The target is the medium subunit of a dehydratase from Propionibacterium, or possibly one domain of it. The site is mostly helical, with acidic side chains and arginines around a small hydrophobic patch, and the binder is an antibody Fv.

Target sequence: MRIVEQTRPTIGVGVGPGASAECIDLIRVGMEEEGVPGSVTRADAGDAAALAHGAALASRLGVGVGVDGRRVAVTTEKLDAARPYLVLDVDAGPERVRAMGADAARLVKRMPLIGIGGDRSGSSRNRGHQ

Starting Fv: VH: QVQLQQSGPRLVRPSQTLSLTCAISGDSVTNDFSAWNWIRQSPSRGLEWLGYTYYQSRWQNDYAVSVKSRITVNPDTSRNQFTLQLNSVTPEDTALYYCARSLGLLAIHYWGQGTLVTVSS VL: QSALTQPASVSGSPGQSITISCTGTSSDIGKHSAVSWYQQHPDKAPKVLLYYVSMRASGVSSRFSGSKSGNTASLTISGLQAEDQADYHCSSRVDGYNWVFGGGTKLTVL

Computed backbone of the complex, before any changes:
Amino acid sequence: MRIVEQTRPTIGVGVGPGASAECIDLIRVGMEEEGVPGSVTRADAGDAAALAHGAALASRLGVGVGVDGRRVAVTTEKLDAARPYLVLDVDAGPERVRAMGADAARLVKRMPLIGIGGDRSGSSRNRGHQ
Amino acid sequence: QVQLQQSGPRLVRPSQTLSLTCAISGDSVTNDFSAWNWIRQSPSRGLEWLGYTYYQSRWQNDYAVSVKSRITVNPDTSRNQFTLQLNSVTPEDTALYYCARSLGLLAIHYWGQGTLVTVSS
Amino acid sequence: QSALTQPASVSGSPGQSITISCTGTSSDIGKHSAVSWYQQHPDKAPKVLLYYVSMRASGVSSRFSGSKSGNTASLTISGLQAEDQADYHCSSRVDGYNWVFGGGTKLTVL
Repeated sequence: MRIVEQTRPTIGVGVGPGASAECIDLIRVGMEEEGVPGSVTRADAGDAAALAHGAALASRLGVGVGVDGRRVAVTTEKLDAARPYLVLDVDAGPERVRAMGADAARLVKRMPLIGIGGDRSGSSRNRGHQ
Repeated sequence: QVQLQQSGPRLVRPSQTLSLTCAISGDSVTNDFSAWNWIRQSPSRGLEWLGYTYYQSRWQNDYAVSVKSRITVNPDTSRNQFTLQLNSVTPEDTALYYCARSLGLLAIHYWGQGTLVTVSS
Repeated sequence: QSALTQPASVSGSPGQSITISCTGTSSDIGKHSAVSWYQQHPDKAPKVLLYYVSMRASGVSSRFSGSKSGNTASLTISGLQAEDQADYHCSSRVDGYNWVFGGGTKLTVL
């Protein structure tokens, strides 16, 4: 069990049984290089799209990455589970796999900040309440 | 941004224990994507990996064969740091010591500033 | 002796390309994709340039490229610039999850 004095929110990374350790590491280093960490949760089943959407729903940042034995998917909690934002075949190569992790972090950095006052009076722009 | 700040003595007598500390900011020593390394550099041996500690369900360590009998790398979760202890030092242990954070199985991405340690009488 | 063999020095003129070799064994470079290159300027800590053989770290110029064949990894620097003058170290994982380093290569830009 990890002891953490301060919990930072993370991108969710849902991992299916066929995903390689190297693929997972490439995704996570892409996130790290963009400054937004990921947290891995392993699942017994699910394709990349389903894993990504589940990870997005569980993430306080509302962004998820799913990895199965064939594909990587990036999505947000607001999108349909069947239609992820990005999908990549892992055979596209390690540089593109790392880029999927980087793009998940870039999605977080473009979303309205949770730390901005929480003011809902200006509009329905809050991503989780439309 | 992850930063590693080293501290510890710069002169150690032969047969004593070299102890160095690496304080971590921007990450947790318990981060399961990170391993926490010590590496040293000397003109005669270049860069030499010494060992690391990492957390995966429990704390685990690996050490280089050349120092395995004398080295301990320990985490300190309460202070968010990790330490090097190298016992029974000789002048051959004189080197520039780095702490470093490696990411998964890929590479050593983050390095401390270095501490030059001299072992002499 | 370092576990990985690099030339002690290489030199080149501004604008030229150079390649630094790093030769290991079937237990390290020949087996693992975790092969990396570090640049070290005088009095500075090493900085990762490439990892996973050929992947550039954040902020690293596309002038730096990497490859491997068999037990040998290569770092190529194209369009040499004065600031490329530094020491270059290769590294690989080995069986048992340990790291090994090359002896380092001093690049001089003339």

Every structure and binding outcome here comes from computation, not from experiment. Antibody residues are marked HC (heavy chain) or LC (light chain), and unmarked residues belong to the target. Numbering runs sequentially along each chain. Each mutant is compared with the parent sequence, meaning the best design up to that point.

## Mutant 1: HC L103H

HC L103H, in CDR-H3, is predicted to weaken binding. The leucine rests against target Glu32. Histidine keeps that contact, adds a hydrogen bond to the same glutamate and reaches Val29. On paper this is a richer interface, so the contacts don't explain the loss. Leucine stays.

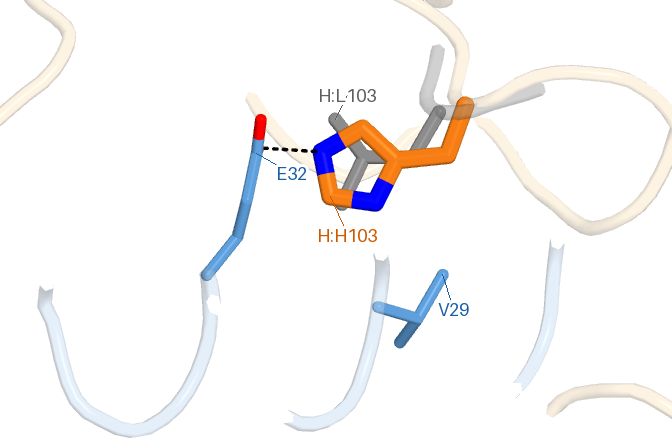
HC L103H, with the old side chain in gray, the new one in orange, and target Val29 and Glu32 in blue. Only one of the repeated predictions is pictured each time, with dashes for its possible hydrogen bonds; the text follows the consensus of the predictions, so the two can differ.

## Mutant 2: HC F33Y and LC M55E

With HC F33Y in CDR-H1 and LC M55E in CDR-L2, predicted binding is greatly reduced. In the parent sequence, HC Phe33 lies across Asp25, Arg28 and Val29, while LC Met55 fits against Leu26, Pro94, Glu95 and Arg98. The mutant cannot be placed reliably on the target. Burying a carboxylate beside Leu26 and Glu95 could be costly, but either substitution may contribute, and both are dropped.

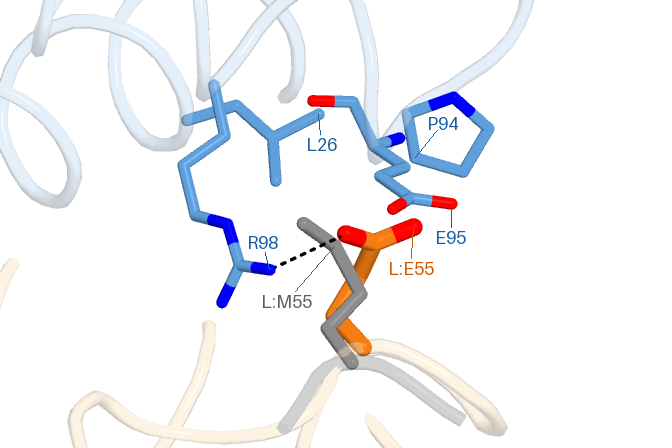
LC M55E with target Leu26, Pro94, Glu95 and Arg98.

## Mutant 3: HC F33Y and HC R101Y

Pairing HC F33Y with HC R101Y in CDR-H3 gives a mutant predicted to bind worse. HC Arg101 forms a salt bridge with Glu32, whereas tyrosine only grazes Arg28 and Glu32. HC Tyr33 stays on Arg28 but trades Asp25 and Val29 for Ile24, Val40 and a hydrogen bond to Arg42.

Nearby, the salt bridge from HC Asp32 to Arg28 gives way to a backbone hydrogen bond, and new hydrogen bonds link HC Ser34 to Arg28 and HC Tyr110 to Glu32. These apparently fail to make up for the lost charge pairs and altered packing, so the parent sequence stands.

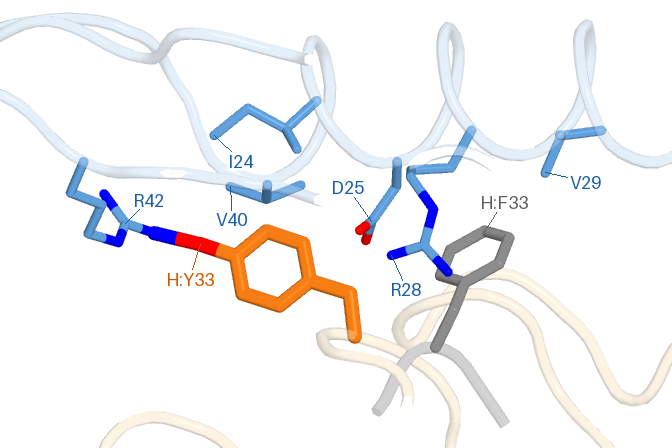
HC F33Y with target Ile24, Asp25, Arg28, Val29, Val40 and Arg42.

## Mutant 4: HC L103V and HC L106Y

The CDR-H3 substitutions HC L103V and HC L106Y together reduce predicted binding. Valine still contacts Glu32. HC Leu106, however, covers Asp25, Leu26 and Val29, and tyrosine retains only Asp25. Losing the hydrophobic part of that contact is the likelier cause, although the pair doesn't isolate it. Neither is kept.

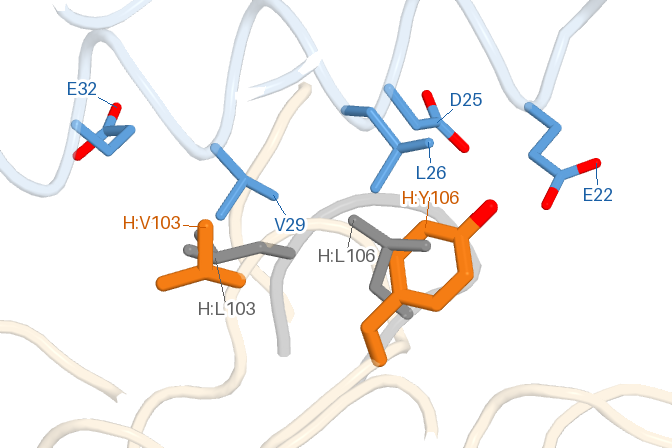
HC L106Y and HC L103V with target Glu22, Asp25, Leu26, Val29 and Glu32.

## Mutant 5: HC L103G

HC L103G leaves predicted binding essentially unchanged. Removing the side chain ends the steady contact with Glu32, which suggests that this contact is worth little. The position still isn't freely variable, given the histidine result. With nothing gained, the parent sequence keeps leucine.

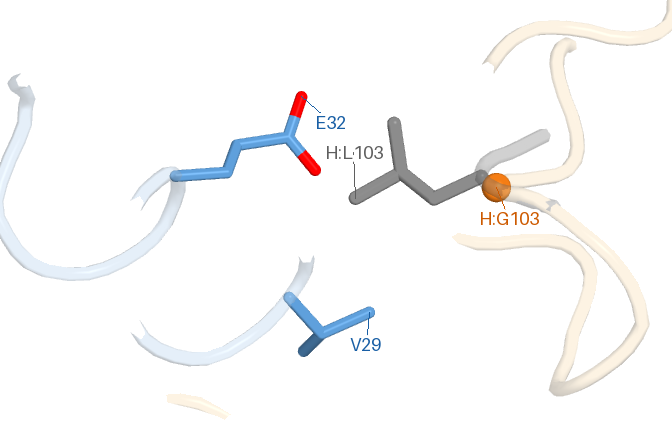
HC L103G with target Val29 and Glu32.

## Mutant 6: HC G26A

The CDR-H1 mutant HC G26A is predicted to bind about as well as the parent sequence. Both residues hydrogen-bond through the backbone to Arg8, in a target loop. A main-chain interaction can survive an added methyl group, as it seems to here. The substitution is not carried forward.

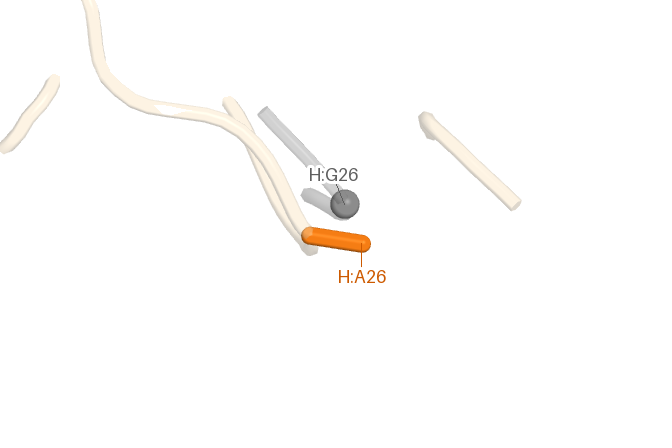
HC G26A, with no target residue near enough to be drawn.

## Mutant 7: LC Y51I

LC Y51I, a framework substitution, is predicted to weaken binding. The tyrosine sits against Val29 and hydrogen-bonds to Glu33 and Arg98. Isoleucine is shorter and has no hydroxyl, so it loses those bonds and only brushes Val29. This spot probably suits a side chain that offers both a nonpolar face and a polar tip, and tyrosine is retained.

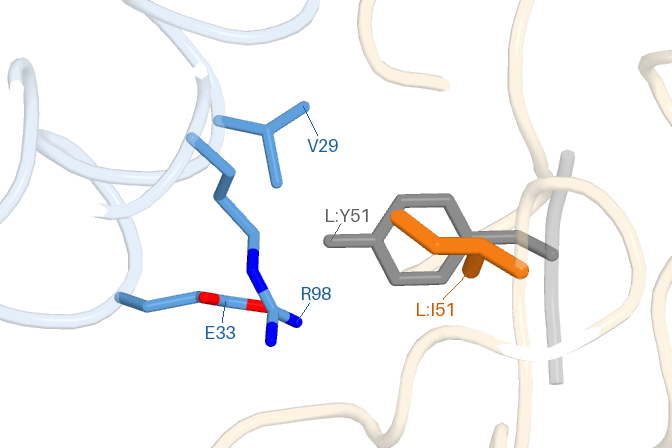
LC Y51I with target Val29, Glu33 and Arg98.

## Mutant 8: HC N31S

With HC N31S in CDR-H1, predicted binding is about the same. Asparagine makes only glancing contact with Arg28, and serine makes no consistent contact at all. There seems to be little to lose at this edge of the interface, and the parent sequence stays as it is.

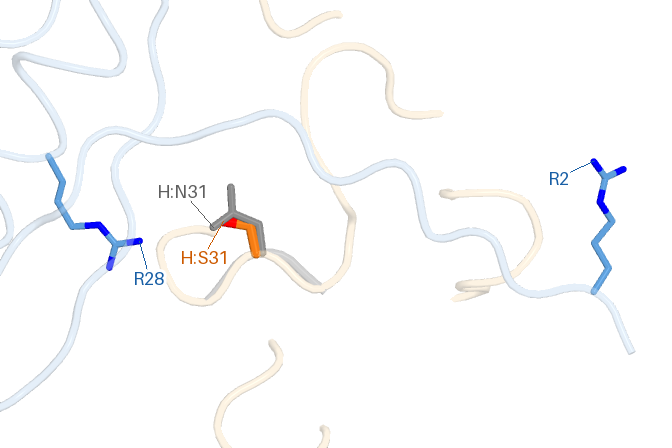
HC N31S with target Arg2 and Arg28.

## Mutant 9: HC D32E and LC R56K

Combining HC D32E in CDR-H1 with LC R56K in CDR-L2 reduces predicted binding. The lysine preserves the backbone hydrogen bond to Arg98. The glutamate loses the aspartate's salt bridge to Arg28 and finds no steady partner. The Fv also shifts on the target, and HC Leu106 comes off Val29.

Both charges are conserved, so geometry is the probable issue: one extra methylene can misplace a carboxylate. The lysine could also have a part in the shift, and neither substitution is kept.

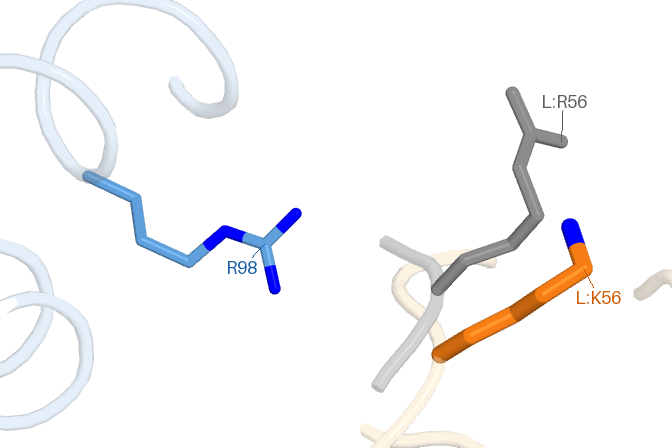
LC R56K with target Arg98.

## Mutant 10: HC F33E and HC R101K

The mutant carrying HC F33E and HC R101K is predicted to bind far worse. No dependable bound arrangement emerges, so only the old contacts offer clues. Glutamate replaces an aromatic ring with a negative charge near Asp25 and Val29, and lysine may not reproduce the arginine's salt bridge to Glu32. Both are discarded.

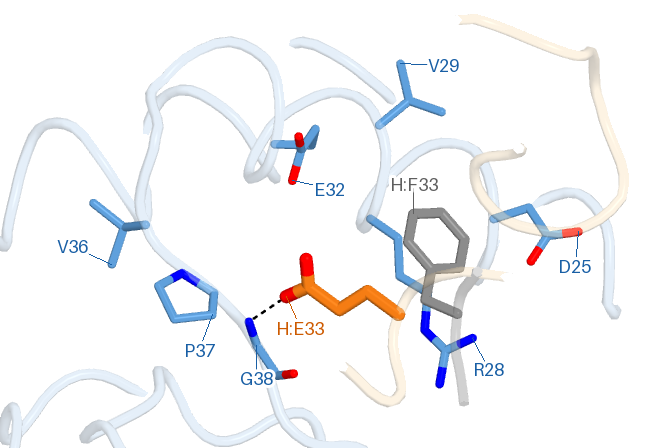
HC F33E with nearby target residues, including Asp25, Arg28, Val29 and Glu32.

## Mutant 11: HC L105I and LC M55L

The mutant carrying HC L105I in CDR-H3 and LC M55L is predicted to bind better. Isoleucine keeps the backbone hydrogen bond to Asp25 and adds packing against Glu22. LC Leu55 gives up the methionine's contact with Leu26 but stays against Pro94, Glu95 and Arg98.

The gain could come from the added packing, or from leucine filling its site with less flexibility to lose than methionine. Their shares can't be separated, and both enter the parent sequence.

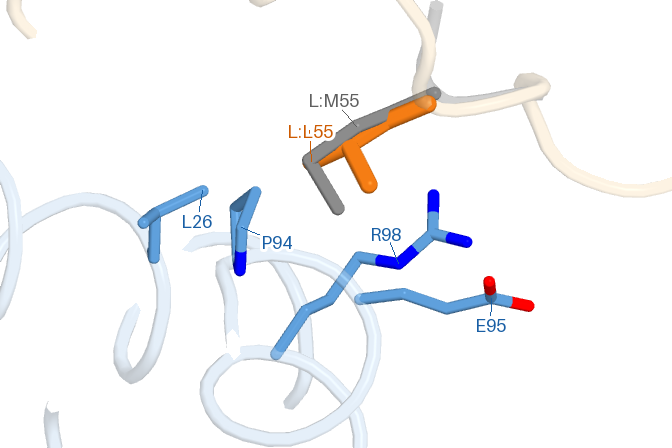
LC M55L with target Leu26, Pro94, Glu95 and Arg98.

## Mutant 12: LC L55S

LC L55S is predicted to weaken binding sharply. Leucine covers Pro94, Glu95 and Arg98, while the serine mutant yields no trustworthy model of the complex. Because this is a single substitution, it is good evidence that the position needs nonpolar bulk. That reading also fits methionine being workable and the glutamate-containing mutant faring poorly. Leucine remains.

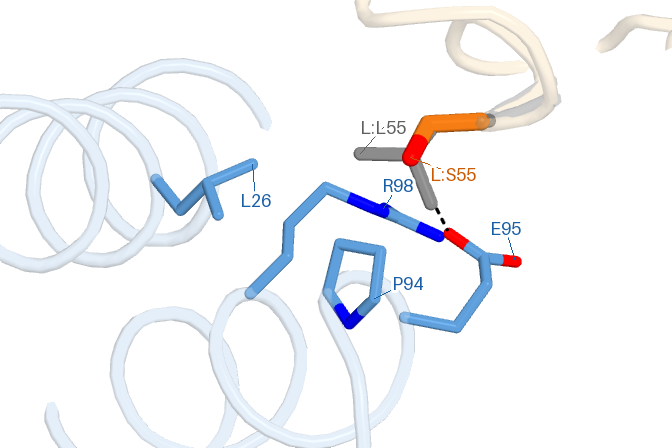
LC L55S with target Leu26, Pro94, Glu95 and Arg98.

## Mutant 13: HC S57T

For HC S57T in CDR-H2, predicted binding is effectively unchanged. Neither serine nor threonine engages the target consistently. Elsewhere HC Ile105 picks up a contact with Ala21, without evident benefit, and the substitution is not adopted.

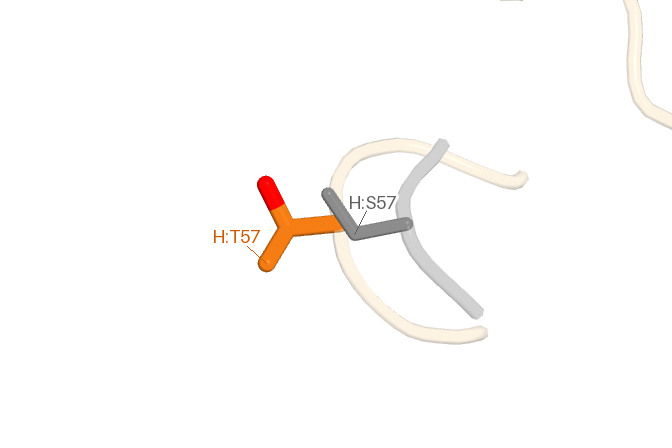
HC S57T, with no target residue within drawing range.

## Mutant 14: HC F33E and LC Y52M

When HC F33E is combined with LC Y52M in CDR-L2, predicted binding is greatly reduced. Glutamate holds on to Arg28 but loses Asp25 and Val29. Methionine keeps the tyrosine's contacts with Glu22 and Leu26 but misses Pro94.

Removing both rings plausibly leaves too little of the site covered. The mutants that replace HC Phe33 all fare worse, though each carries a second substitution. Both aromatic residues stay.

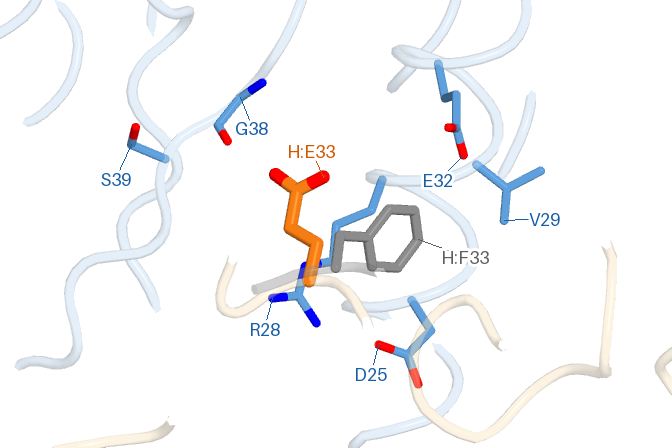
HC F33E with target Asp25, Arg28, Val29, Glu32, Gly38 and Ser39.

## Mutant 15: LC A34S and LC A57R

LC A34S in CDR-L1 and LC A57R in CDR-L2 together improve predicted binding. LC position 34 has no steady target contact before or after, and the arginine, like the alanine it replaces, only skims Glu33 and Arg98.

The new interactions appear elsewhere: HC Tyr110 hydrogen-bonds to Glu32, and the backbone of LC Ser58 to Glu33. Added positive charge may suit this acidic stretch, or the loops may settle differently, but the direct contacts don't settle the cause. Both substitutions are carried forward.

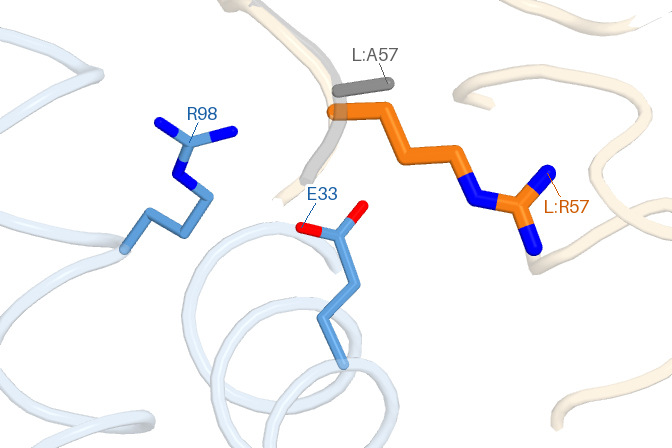
LC A57R with target Glu33 and Arg98.

## Mutant 16: HC A107G

HC A107G, in CDR-H3, is predicted to strengthen binding. Neither residue has a stable contact with the target, so the effect looks indirect. HC Tyr110 now packs against Glu32, and LC Arg57 forms a salt bridge with it. In exchange, Glu33 loses a hydrogen bond from HC His109 and packing from LC Tyr51.

Glycine's small size and backbone freedom may let the surrounding residues close around Glu32. This mutant becomes the parent sequence.

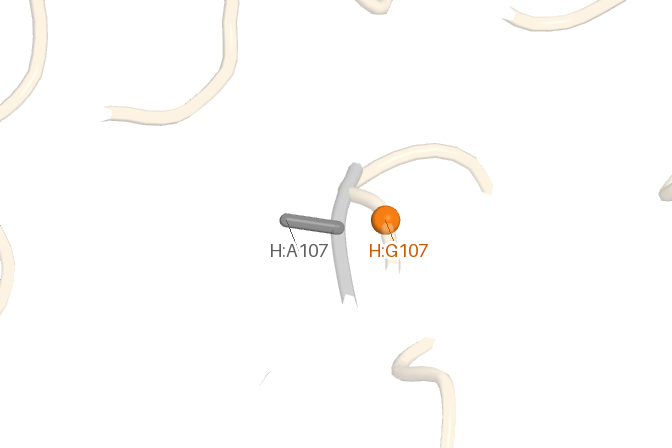
HC A107G, with no target residue close enough to appear.

## Mutant 17: HC I105N and LC S58R

HC I105N with LC S58R in CDR-L2 leaves predicted binding roughly unchanged. Asparagine preserves the backbone hydrogen bond to Asp25 but loses the isoleucine's packing against Glu22 and Asp25. Arginine keeps the serine's interactions with Glu33, adds a hydrogen bond to that residue's backbone and forms a salt bridge with Glu34. LC Tyr51 also regains its packing against Glu33.

The arginine does land near the like charge of Lys109, however, so gains and losses may cancel. Neither substitution is kept.

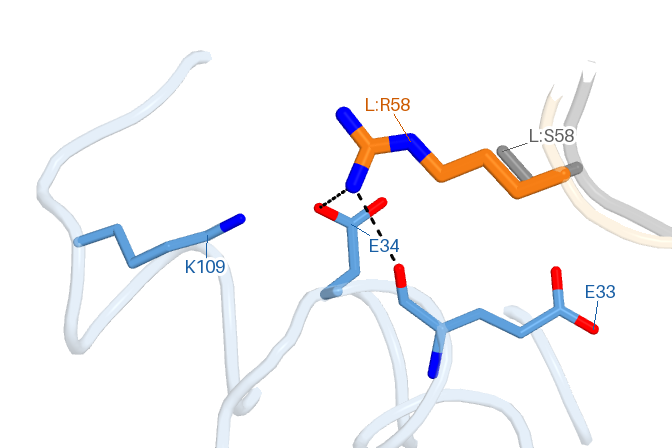
LC S58R with target Glu33, Glu34 and Lys109.

## What the target wants from a binder

The best design overall is mutant 16, which is predicted to bind far better than the starting Fv and has a confidently modelled interface. It carries HC L105I, HC A107G, LC A34S, LC M55L and LC A57R.

Final Fv: VH: QVQLQQSGPRLVRPSQTLSLTCAISGDSVTNDFSAWNWIRQSPSRGLEWLGYTYYQSRWQNDYAVSVKSRITVNPDTSRNQFTLQLNSVTPEDTALYYCARSLGILGIHYWGQGTLVTVSS VL: QSALTQPASVSGSPGQSITISCTGTSSDIGKHSSVSWYQQHPDKAPKVLLYYVSLRRSGVSSRFSGSKSGNTASLTISGLQAEDQADYHCSSRVDGYNWVFGGGTKLTVL

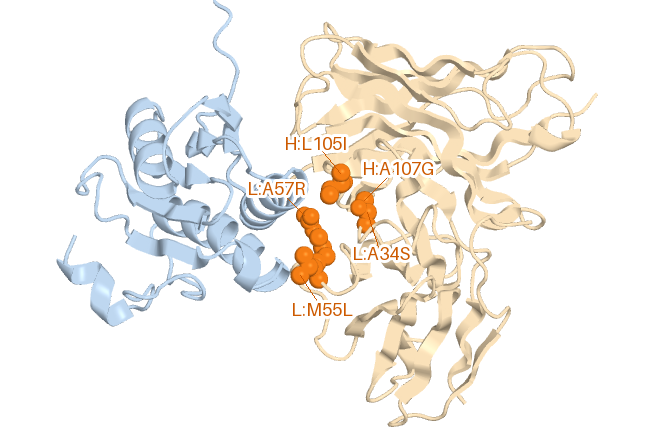
The whole final complex, with the target in pale blue, the Fv in pale orange and the side chains that differ from the start as orange spheres.

The predictions favor nonpolar cover over Leu26, Val29 and Pro94. The clearest cases are a sizeable aliphatic side chain at LC position 55 and tyrosine at LC position 51, which also bonds to Glu33 and Arg98. Paired substitutions suggest keeping the rings of HC Phe33 and LC Tyr52, along with the branched side chain of HC Leu106.

Around that patch, the models favor well-placed opposite charges: HC Asp32 facing Arg28, and HC Arg101 and LC Arg57 facing Glu32. In CDR-H3, glycine is preferred to alanine at HC position 107, while HC Ile105 supplies packing and a backbone bond to Asp25.

The predictions argue against a small polar or acidic residue at LC position 55, against replacing the interface aromatics, and against histidine at HC position 103. They also caution against assuming that a same-charge substitution will preserve a salt bridge. Conservative changes at HC positions 26, 31 and 57 are tolerated but bring no predicted gain.